Mutational analysis of a nanobody designed against a lipocalin-like protein

The target was a lipocalin-like domain-containing protein from Bacteroidota.

Target sequence: MKKHSPFIALCATLIFASCSKTTVNNDPVIGIWTSTVENNSVNQKTIKTESEWIFNDAYLGRYHQYENKDLTVQTDFSWKHEDDQYIISYPGTDFPDDIVTLVQTTLQESDGDILATREQ

Starting nanobody sequence (numbered sequentially): QVQLVESGGGMVQPGGSLRLSCAASGFTFGISYLSWVRRAPGKGPEWVSTISRSGSDISYADSVKGRFTISRDNAKNTLYLQMNSLKPEDTALYYCATYRVLRGKSSDHWGQGTQVTVSS

The two are predicted to dock like this:
């Protein structure tokens, strides 16, 4: 009576397949960051531009831009956190990368200009 | 690369008409506001007219109201200025311009201009 235990080998195989788990991302950048620019347009009309970056835990995000509350730009971005910097890339656009550091409630560029502030 | 290229200028007699065009390229998203600005000899820039992306928000300088008509064709990324009842004081270099805010950052974009000369 030699019953081999194929379920043990199969369970080990299923354990390897089931153990394929992604790393949990708890980066403090995750969340919503905003910026507001208000200008007298070229020509006697005030344009309030509101920008919004939504960072998710999959190293992706969504960018929205509103002009006087009309949605005028929407695009996806990717991000990474390396050497205490965040690199934000906008594939399929003419947008350059944004390279920022997280300082308190702000995302700051290397010259100290504030890209965005954390939404409450 | 953002480019704005004006055309359609020339010499006309007082009371004549011209149609200016501005071809826009190098934008991933449509341009929200487009403007015509003119510079007469020895003078600073003077705003002429502005049109929103949808065409629903149009404004004119008082000096051109009723004589000039701004329009745009978003499928061709082209801005137009129909100029009727032209006067000698309309003589100027006419520029296509936009004020762009993207990712919380503002920039100005100007074409090279097209000359309009109104004289007997």
């Amino acid at each position: 009576m030699k019953k081999h235990s194929p379920f043990i080998a199969l369970c080990a195989t299923l354990i390897f397949a089931s153990c394929s788990k992604t790393t949990v991302n708890n980066d403090p950048v995750i969340g919503i960051w905003t910026s507001t620019v208000e200008n007298n347009s070229v020509n006697q009309k005030t344009i309030k531009t509101e920008s919004e970056w939504i960072f998710n835990d999959a190293y992706l995000g969504r960018y929205h831009q509103y002009e006087n509350k009309d949605l005028t730009v929407q695009t996806d971005f990717s991000w990474k956190h390396e050497d205490d910097q965040y690199i934000i890339s906008y594939p399929g656009t003419d947008f350059p990368d944004d390279i920022v550091t997280l300082v308190q409630t702000t995302l700051q560029e290397s010259d100290g200009d504030i890209l965005a502030t954390r939404e409450q | 690369q953002v480019q704005l290229v004006e055309s359609g200028g020339g010499m006309v007699q007082p009371g004549g008409s011209l149609r200016l065009s501005c071809a826009a390229s190098g934008f991933t998203f449509g341009i929200s506001y487009l403007s015509w600005v003119r510079r007469a000899p020895g003078k600073g820039p003077e705003w002429v007219s502005t049109i929103s992306r949808s065409g629903s928000d149009i404004s004119y300088a008082d000096s051109v109201k009723g004589r000039f008509t701004i329009s745009r064709d978003n499928a061709k990324n082209t801005l137009y200025l129909q100029m009727n009842s032209l006067k000698p004081e309309d003589t100027a270099l006419y520029y296509c311009a936009t004020y762009r805010v993207l990712r919380g950052k503002s920039s100005d974009h100007w074409g090279q201009g097209t000359q309009v000369t109104v004289s007997s």

All structures and outcomes described here were computed, and none was tested experimentally.

Design 1. For the variant with G to A at position 26 and R to G at position 100, binding was predicted to deteriorate. In the parent sequence, G26 of CDR1 grazed target D94, and R100 of CDR3 formed a salt bridge with it. The variant could not be placed reliably on the target. Glycine may have made CDR3 too flexible, although the two mutations were not separated.

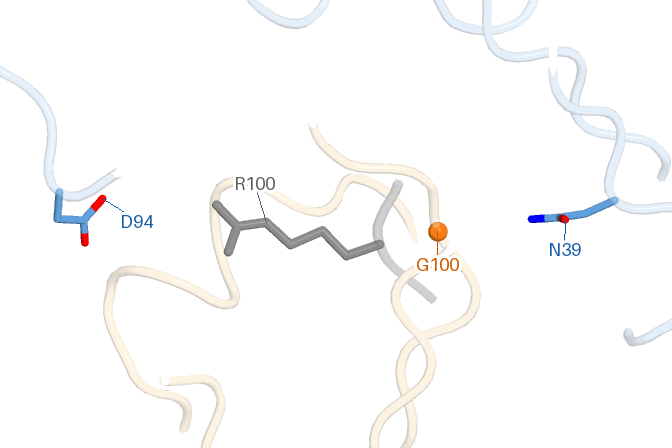
R to G at position 100 near target N39 and D94, with the old side chain in gray, the new one in orange and target residues in blue. Dashes in these pictures mark polar contacts in a single prediction; the discussion ignores those that don't recur across predictions.

Design 2. With R to I at position 100 and D to E at position 108, the binder's affinity was expected to rise. Within CDR3, I100 gave up the salt bridge to target D94, while E108 reached target V42, which the shorter aspartate had not. Binder T28 and R103 also lost packing against target T93 and D98, respectively. The salt bridge thus appeared dispensable, and the longer reach of glutamate may have helped. Both mutations were carried forward.

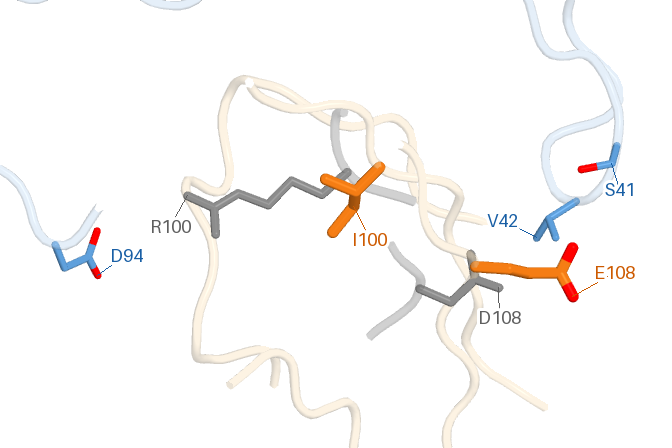
D to E at position 108 and R to I at position 100, with target S41, V42 and D94.

Design 3. Two mutations were made, T to S at position 98 and K to N at position 105, and the predicted outcome was a steep decline in binding. In the parent CDR3, T98 only brushed target V42, whereas K105 formed salt bridges with target D98 and E109. No reliable complex emerged. Removing a positive charge from this acidic patch seemed the likelier cause, and the parent sequence was retained.

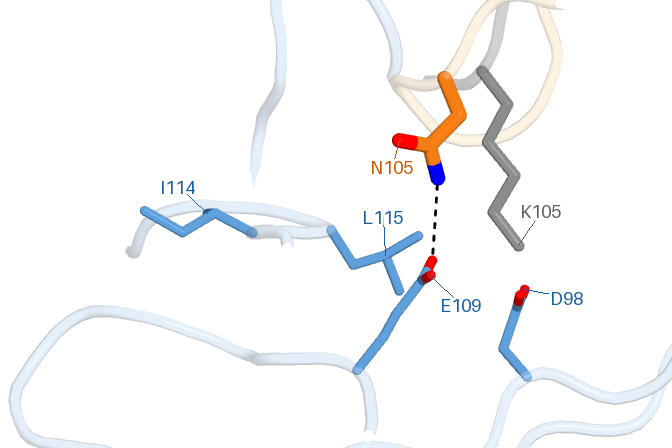
K to N at position 105, with target D98, E109, I114 and L115.

Design 4. For the variant with S to N at position 52 and R to H at position 53, modelled binding improved. Neither CDR2 position had previously held a steady contact. H53 now lay against target D70 and T72, N52 lightly touched target D70, and binder Y33 gained a hydrogen bond to target N68. The compact ring may have suited this strand better than a flexible arginine. Both mutations entered the parent sequence.

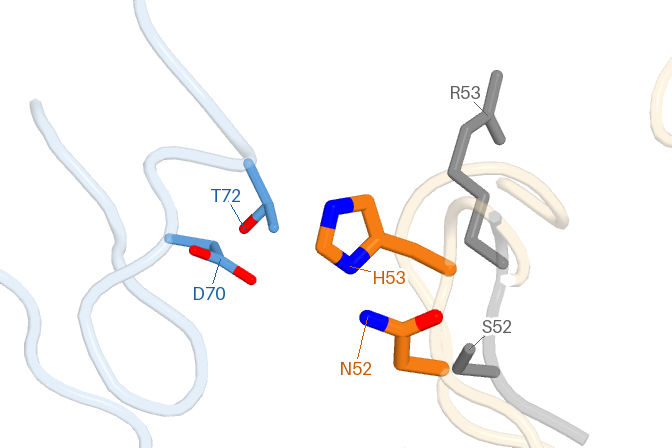
R to H at position 53 and S to N at position 52, with target D70 and T72.

Design 5. With T to Q at position 50 and T to F at position 98, affinity was expected to fall. T50 of CDR2 had rested against target N43 and hydrogen-bonded to its backbone, but Q50 merely grazed target K45. Binder F98 found no steady partner. Binder H53 lost its packing with target D70, although Y99 gained a hydrogen bond to target N39. Glutamine was probably too long to reproduce the close fit of threonine.

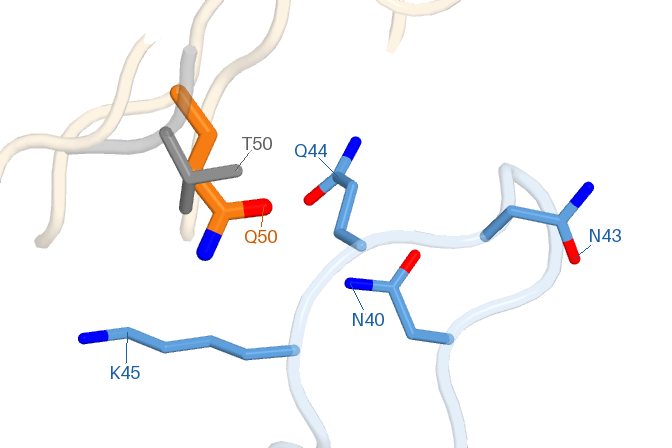
T to Q at position 50, with target N40, N43, Q44 and K45.

Design 6. The binder received V to A at position 101 and G to W at position 104, and the computed result was a large decline in binding. In CDR3, V101 had packed against target V37 and T49, with a backbone hydrogen bond to target Q65. Binder G104 had skimmed target S35, V37, S51, W53 and Y63. The variant had no dependable binding mode. Alanine may have weakened the packing, and tryptophan may have lacked room.

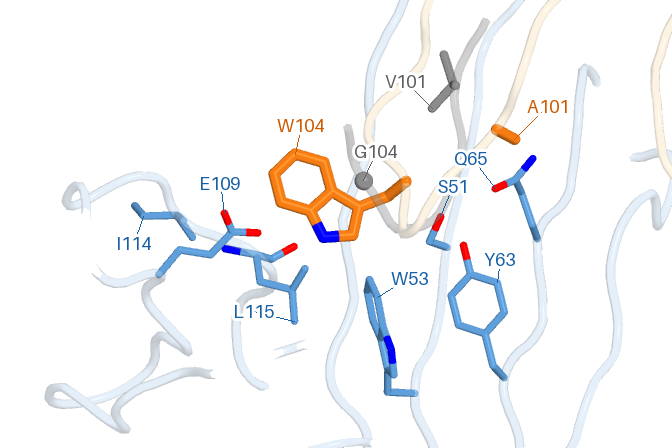
G to W at position 104 and V to A at position 101, with target residues including S51, W53, Y63 and Q65.

Design 7. For the variant with Y to F at position 99 and R to H at position 103, binding was predicted to deteriorate sharply. Binder Y99 had contacted target N39. R103 of CDR3 had packed among target Y63, Y90, F95 and P96, paired with target D98, and made backbone hydrogen bonds to target Y63 and Q65. No convincing complex was obtained, plausibly because histidine lacks the reach and dependable charge of arginine.

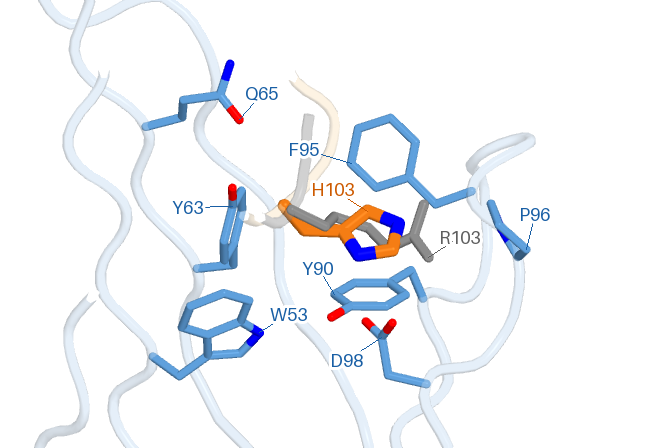
R to H at position 103, with target residues including Y63, Y90, F95 and D98.

Design 8. With D to K at position 57 and Y to Q at position 99, predicted affinity fell. In CDR2, the charge reversal exchanged a salt bridge to target K45 for one to target D70. Binder Q99 stayed against target N39 and added a hydrogen bond to it, and binder Y33 gained contact with target E67. These contacts did not explain the decline, although placing lysine near target K45 may have carried an electrostatic cost.

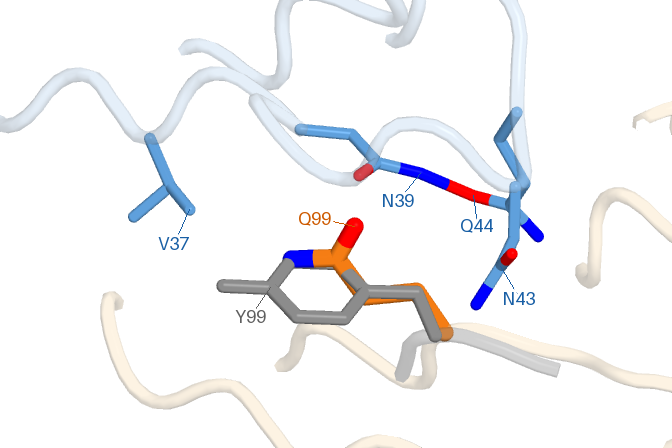
Y to Q at position 99, with target V37, N39, N43 and Q44.

Design 9. Two mutations were introduced, I to P at position 31 and L to Y at position 102, and the modelled outcome was a large decline in binding. I31 of CDR1 had covered target T72 and V73, whereas proline held no steady contact. In CDR3, Y102 kept target F95 but lost target V73. Binder H53 left target D70 and T72, and R103 lost its hydrogen bond to target Q65. New contacts from binder T28 and F29 apparently could not offset these losses.

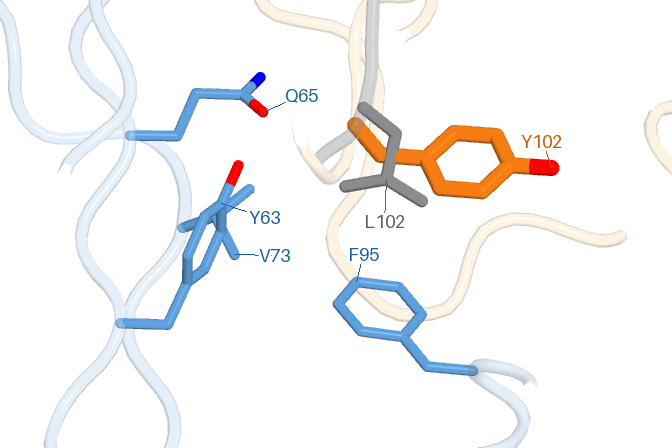
L to Y at position 102, with target Y63, Q65, V73 and F95.

Design 10. For the variant with R to F at position 103 and G to V at position 104, computed binding deteriorated greatly. Its position on the target was uncertain. Phenylalanine might suit the aromatic surroundings of binder R103, but could not replace the salt bridge to target D98. Valine may also have crowded the target strands or restricted a CDR3 backbone shape that glycine allowed.

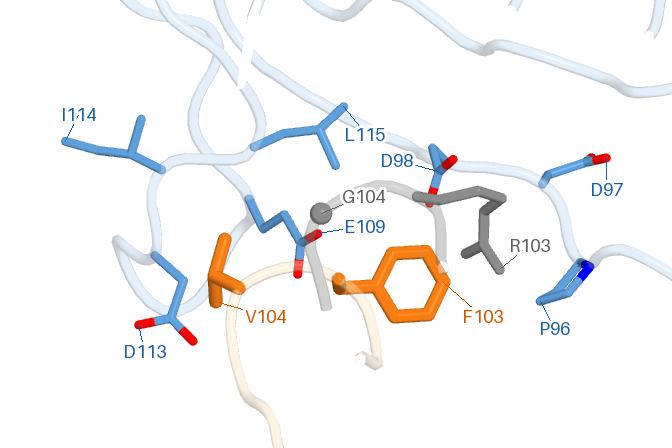
R to F at position 103 and G to V at position 104, overlaid on the parent pose, with target residues including P96, D98, E109 and L115.

Design 11. With I to Y at position 31 and L to Y at position 102, affinity was expected to fall steeply. Binder I31 and L102 had both leaned on target V73, and had also reached target T72 and F95, respectively. The variant could not be positioned with confidence. Two bulky, hydroxyl-bearing rings may have overfilled a space that suited aliphatic side chains.

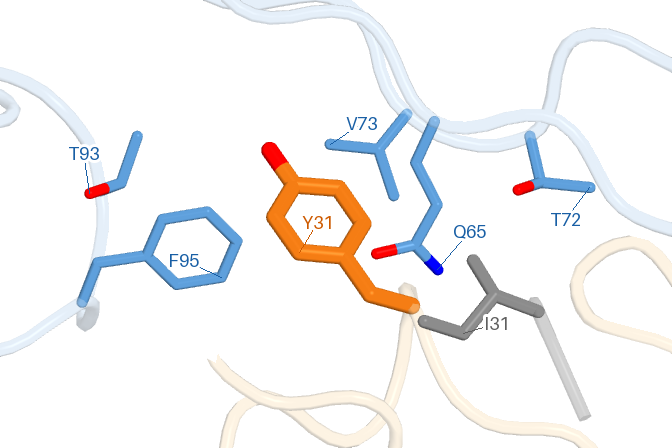
I to Y at position 31, with target Q65, T72, V73, T93 and F95.

Design 12. The binder was given Y to D at position 33 and R to W at position 103, and the predicted result was a severe decline in binding. Y33 of CDR1 had packed against target I47 and hydrogen-bonded to target N68. No reliable complex was found. Aspartate offered little nonpolar surface for target I47, and tryptophan had no charge to pair with target D98, so either mutation could have been responsible.

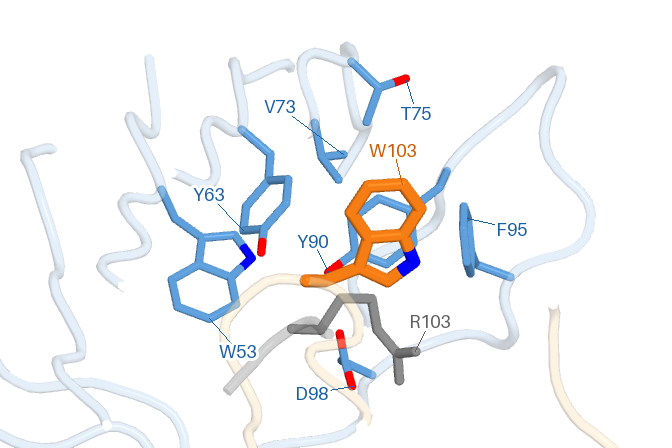
R to W at position 103, with target residues including W53, Y63, Y90, F95 and D98.

Design 13. For the variant with T to I at position 28 and Y to V at position 99, binding was predicted to improve. T28 of CDR1 had no steady contact in the parent sequence, whereas I28 packed against target F95. In CDR3, the smaller V99 preserved contact with target N39. Added hydrophobic packing offered a plausible explanation, although the valine may have contributed. Both mutations were carried forward.

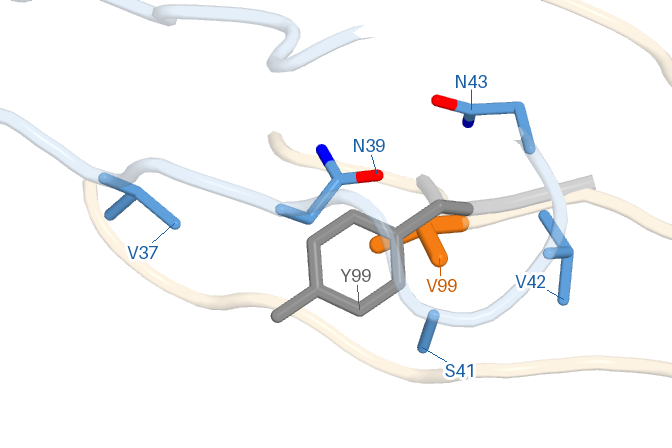
Y to V at position 99, with target V37, N39, S41, V42 and N43.

Design 14. With I to P at position 28 and Y to R at position 33, modelled affinity fell. In CDR1, P28 only grazed target F95. Binder R33 stayed against target I47 but traded the hydrogen bond to target N68 for a salt bridge to target E67. Binder S35, W47 and T50 lost contacts along target V42 to Q44, although W47 gained one with V42. The new charge pair apparently did not compensate.

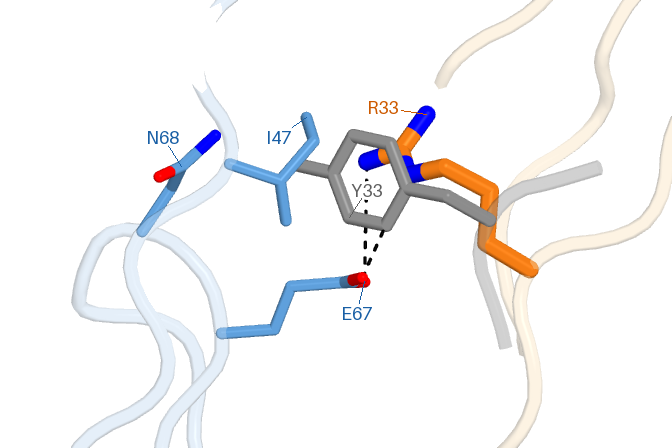
Y to R at position 33, with target I47, E67 and N68.

Design 15. Two mutations were made, H to S at position 53 and G to Y at position 104, and the computed outcome was a large decline in binding. No trustworthy placement resulted. Serine was probably too small to replace the histidine ring against target D70 and T72. Tyrosine, like tryptophan before it, may not have fitted where binder G104 approached the target strands.

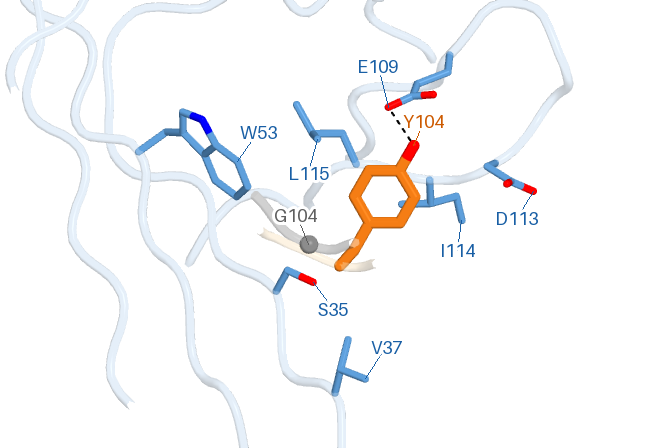
G to Y at position 104, with target residues including S35, V37, W53 and L115.

Design 16. For the variant with L to F at position 102 and E to D at position 108, predicted binding deteriorated sharply. Binder D108 retained the contacts of glutamate with target S41 and V42. Binder F102 kept target F95 but exchanged target V73 for P96. Its neighbour V101 lost target V37, and binder R103 and S35 lost hydrogen bonds to target Y63 and V42, respectively. Together with the tyrosine variants, this suggested that a ring at position 102 disturbed the seating of CDR3.

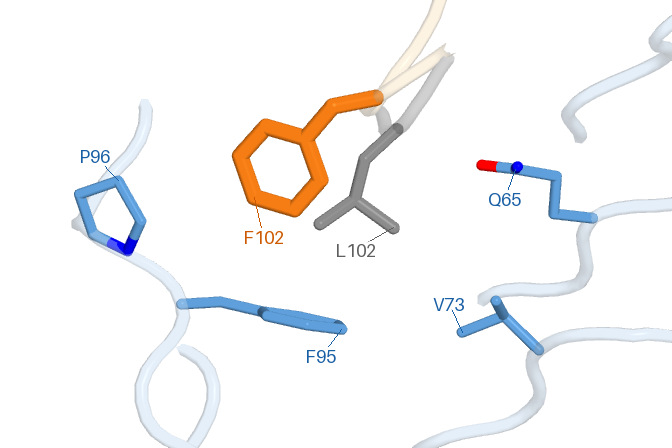
L to F at position 102, with target Q65, V73, F95 and P96.

Design 17. With I to V at position 28 and R to G at position 103, affinity was expected to fall greatly. The complex could not be modelled reliably. Valine only trimmed the side chain facing target F95, whereas glycine removed the one that lay among the target's aromatic residues and paired with its D98. The loss of arginine was therefore the more probable cause.

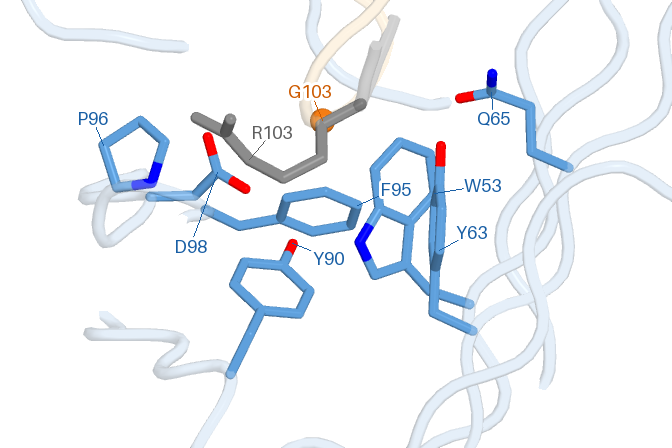
R to G at position 103, with target residues including Y63, Y90, F95 and D98.

Design 18. The binder received I to F at position 28 and V to E at position 99, and the predicted outcome was a decline in binding. Binder F28 still met target F95. Binder E99 kept target N39, added packing with target V42 and hydrogen-bonded to target S41, and binder R103 gained target W53. However, binder S35 and A97 both lost their hold on target V42, suggesting that glutamate engaged this loop at the expense of existing contacts.

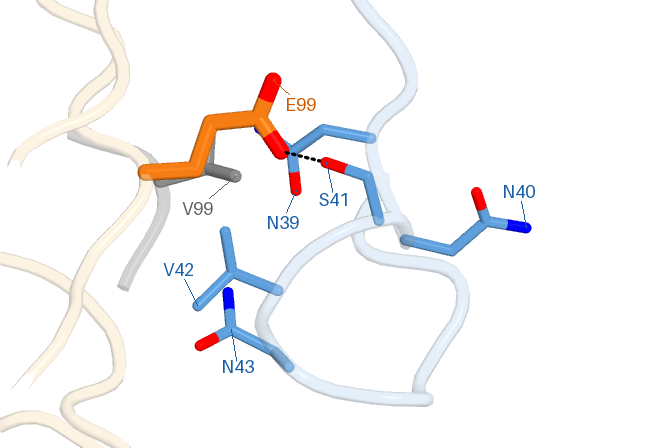
V to E at position 99, with target N39, N40, S41, V42 and N43.

Design 19. For the variant with V to I at position 99 and G to P at position 104, binding was predicted to deteriorate severely. No dependable complex emerged. Isoleucine was a conservative replacement beside target N39. Proline, which adds bulk and constrains the backbone, seemed more likely to have disrupted the close approach of CDR3 to the target strands.

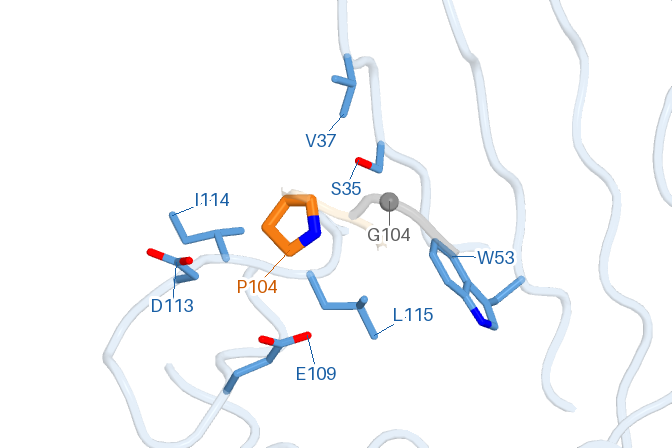
G to P at position 104, with target residues including S35, V37, W53 and L115.

Design 13 was the best overall. It combined T to I at position 28, S to N at position 52, R to H at position 53, Y to V at position 99, R to I at position 100 and D to E at position 108. Its predicted binding was far better than that of the starting nanobody, and its interface was modelled with moderate confidence.

Final sequence: QVQLVESGGGMVQPGGSLRLSCAASGFIFGISYLSWVRRAPGKGPEWVSTINHSGSDISYADSVKGRFTISRDNAKNTLYLQMNSLKPEDTALYYCATVIVLRGKSSEHWGQGTQVTVSS

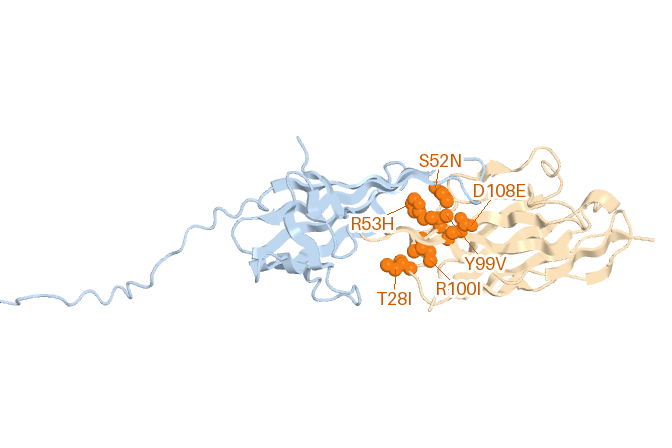
The final complex, with the target in pale blue, the binder in pale orange and side chains differing from the start as orange spheres.

The predictions favored an interface centred on CDR3. This meant valine at position 101 against target V37 and T49, leucine at 102 against target V73 and F95, and glycine at 104 beside the target strands. Long, positive side chains completed this segment, with binder R103 reaching past aromatic residues to target D98 and binder K105 pairing with target D98 and E109.

Around this core, they favored aliphatic side chains at binder position 28 for target F95 and at 31 for target T72 and V73, with polar rings at 33 for target I47 and N68 and at 53 for target D70 and T72. Binder V99 met target N39, while binder S35, W47, T50, A97, W110 and the acidic D57 and E108 held the target loop from S41 to K45.

Because mutations came in pairs, these individual preferences remained inferences. The predictions disfavored designs that removed the positive charge at binder position 103 or 105, replaced glycine at 104, put an aromatic ring at 102 or proline at 28 or 31, or gained polar contacts at the cost of established packing.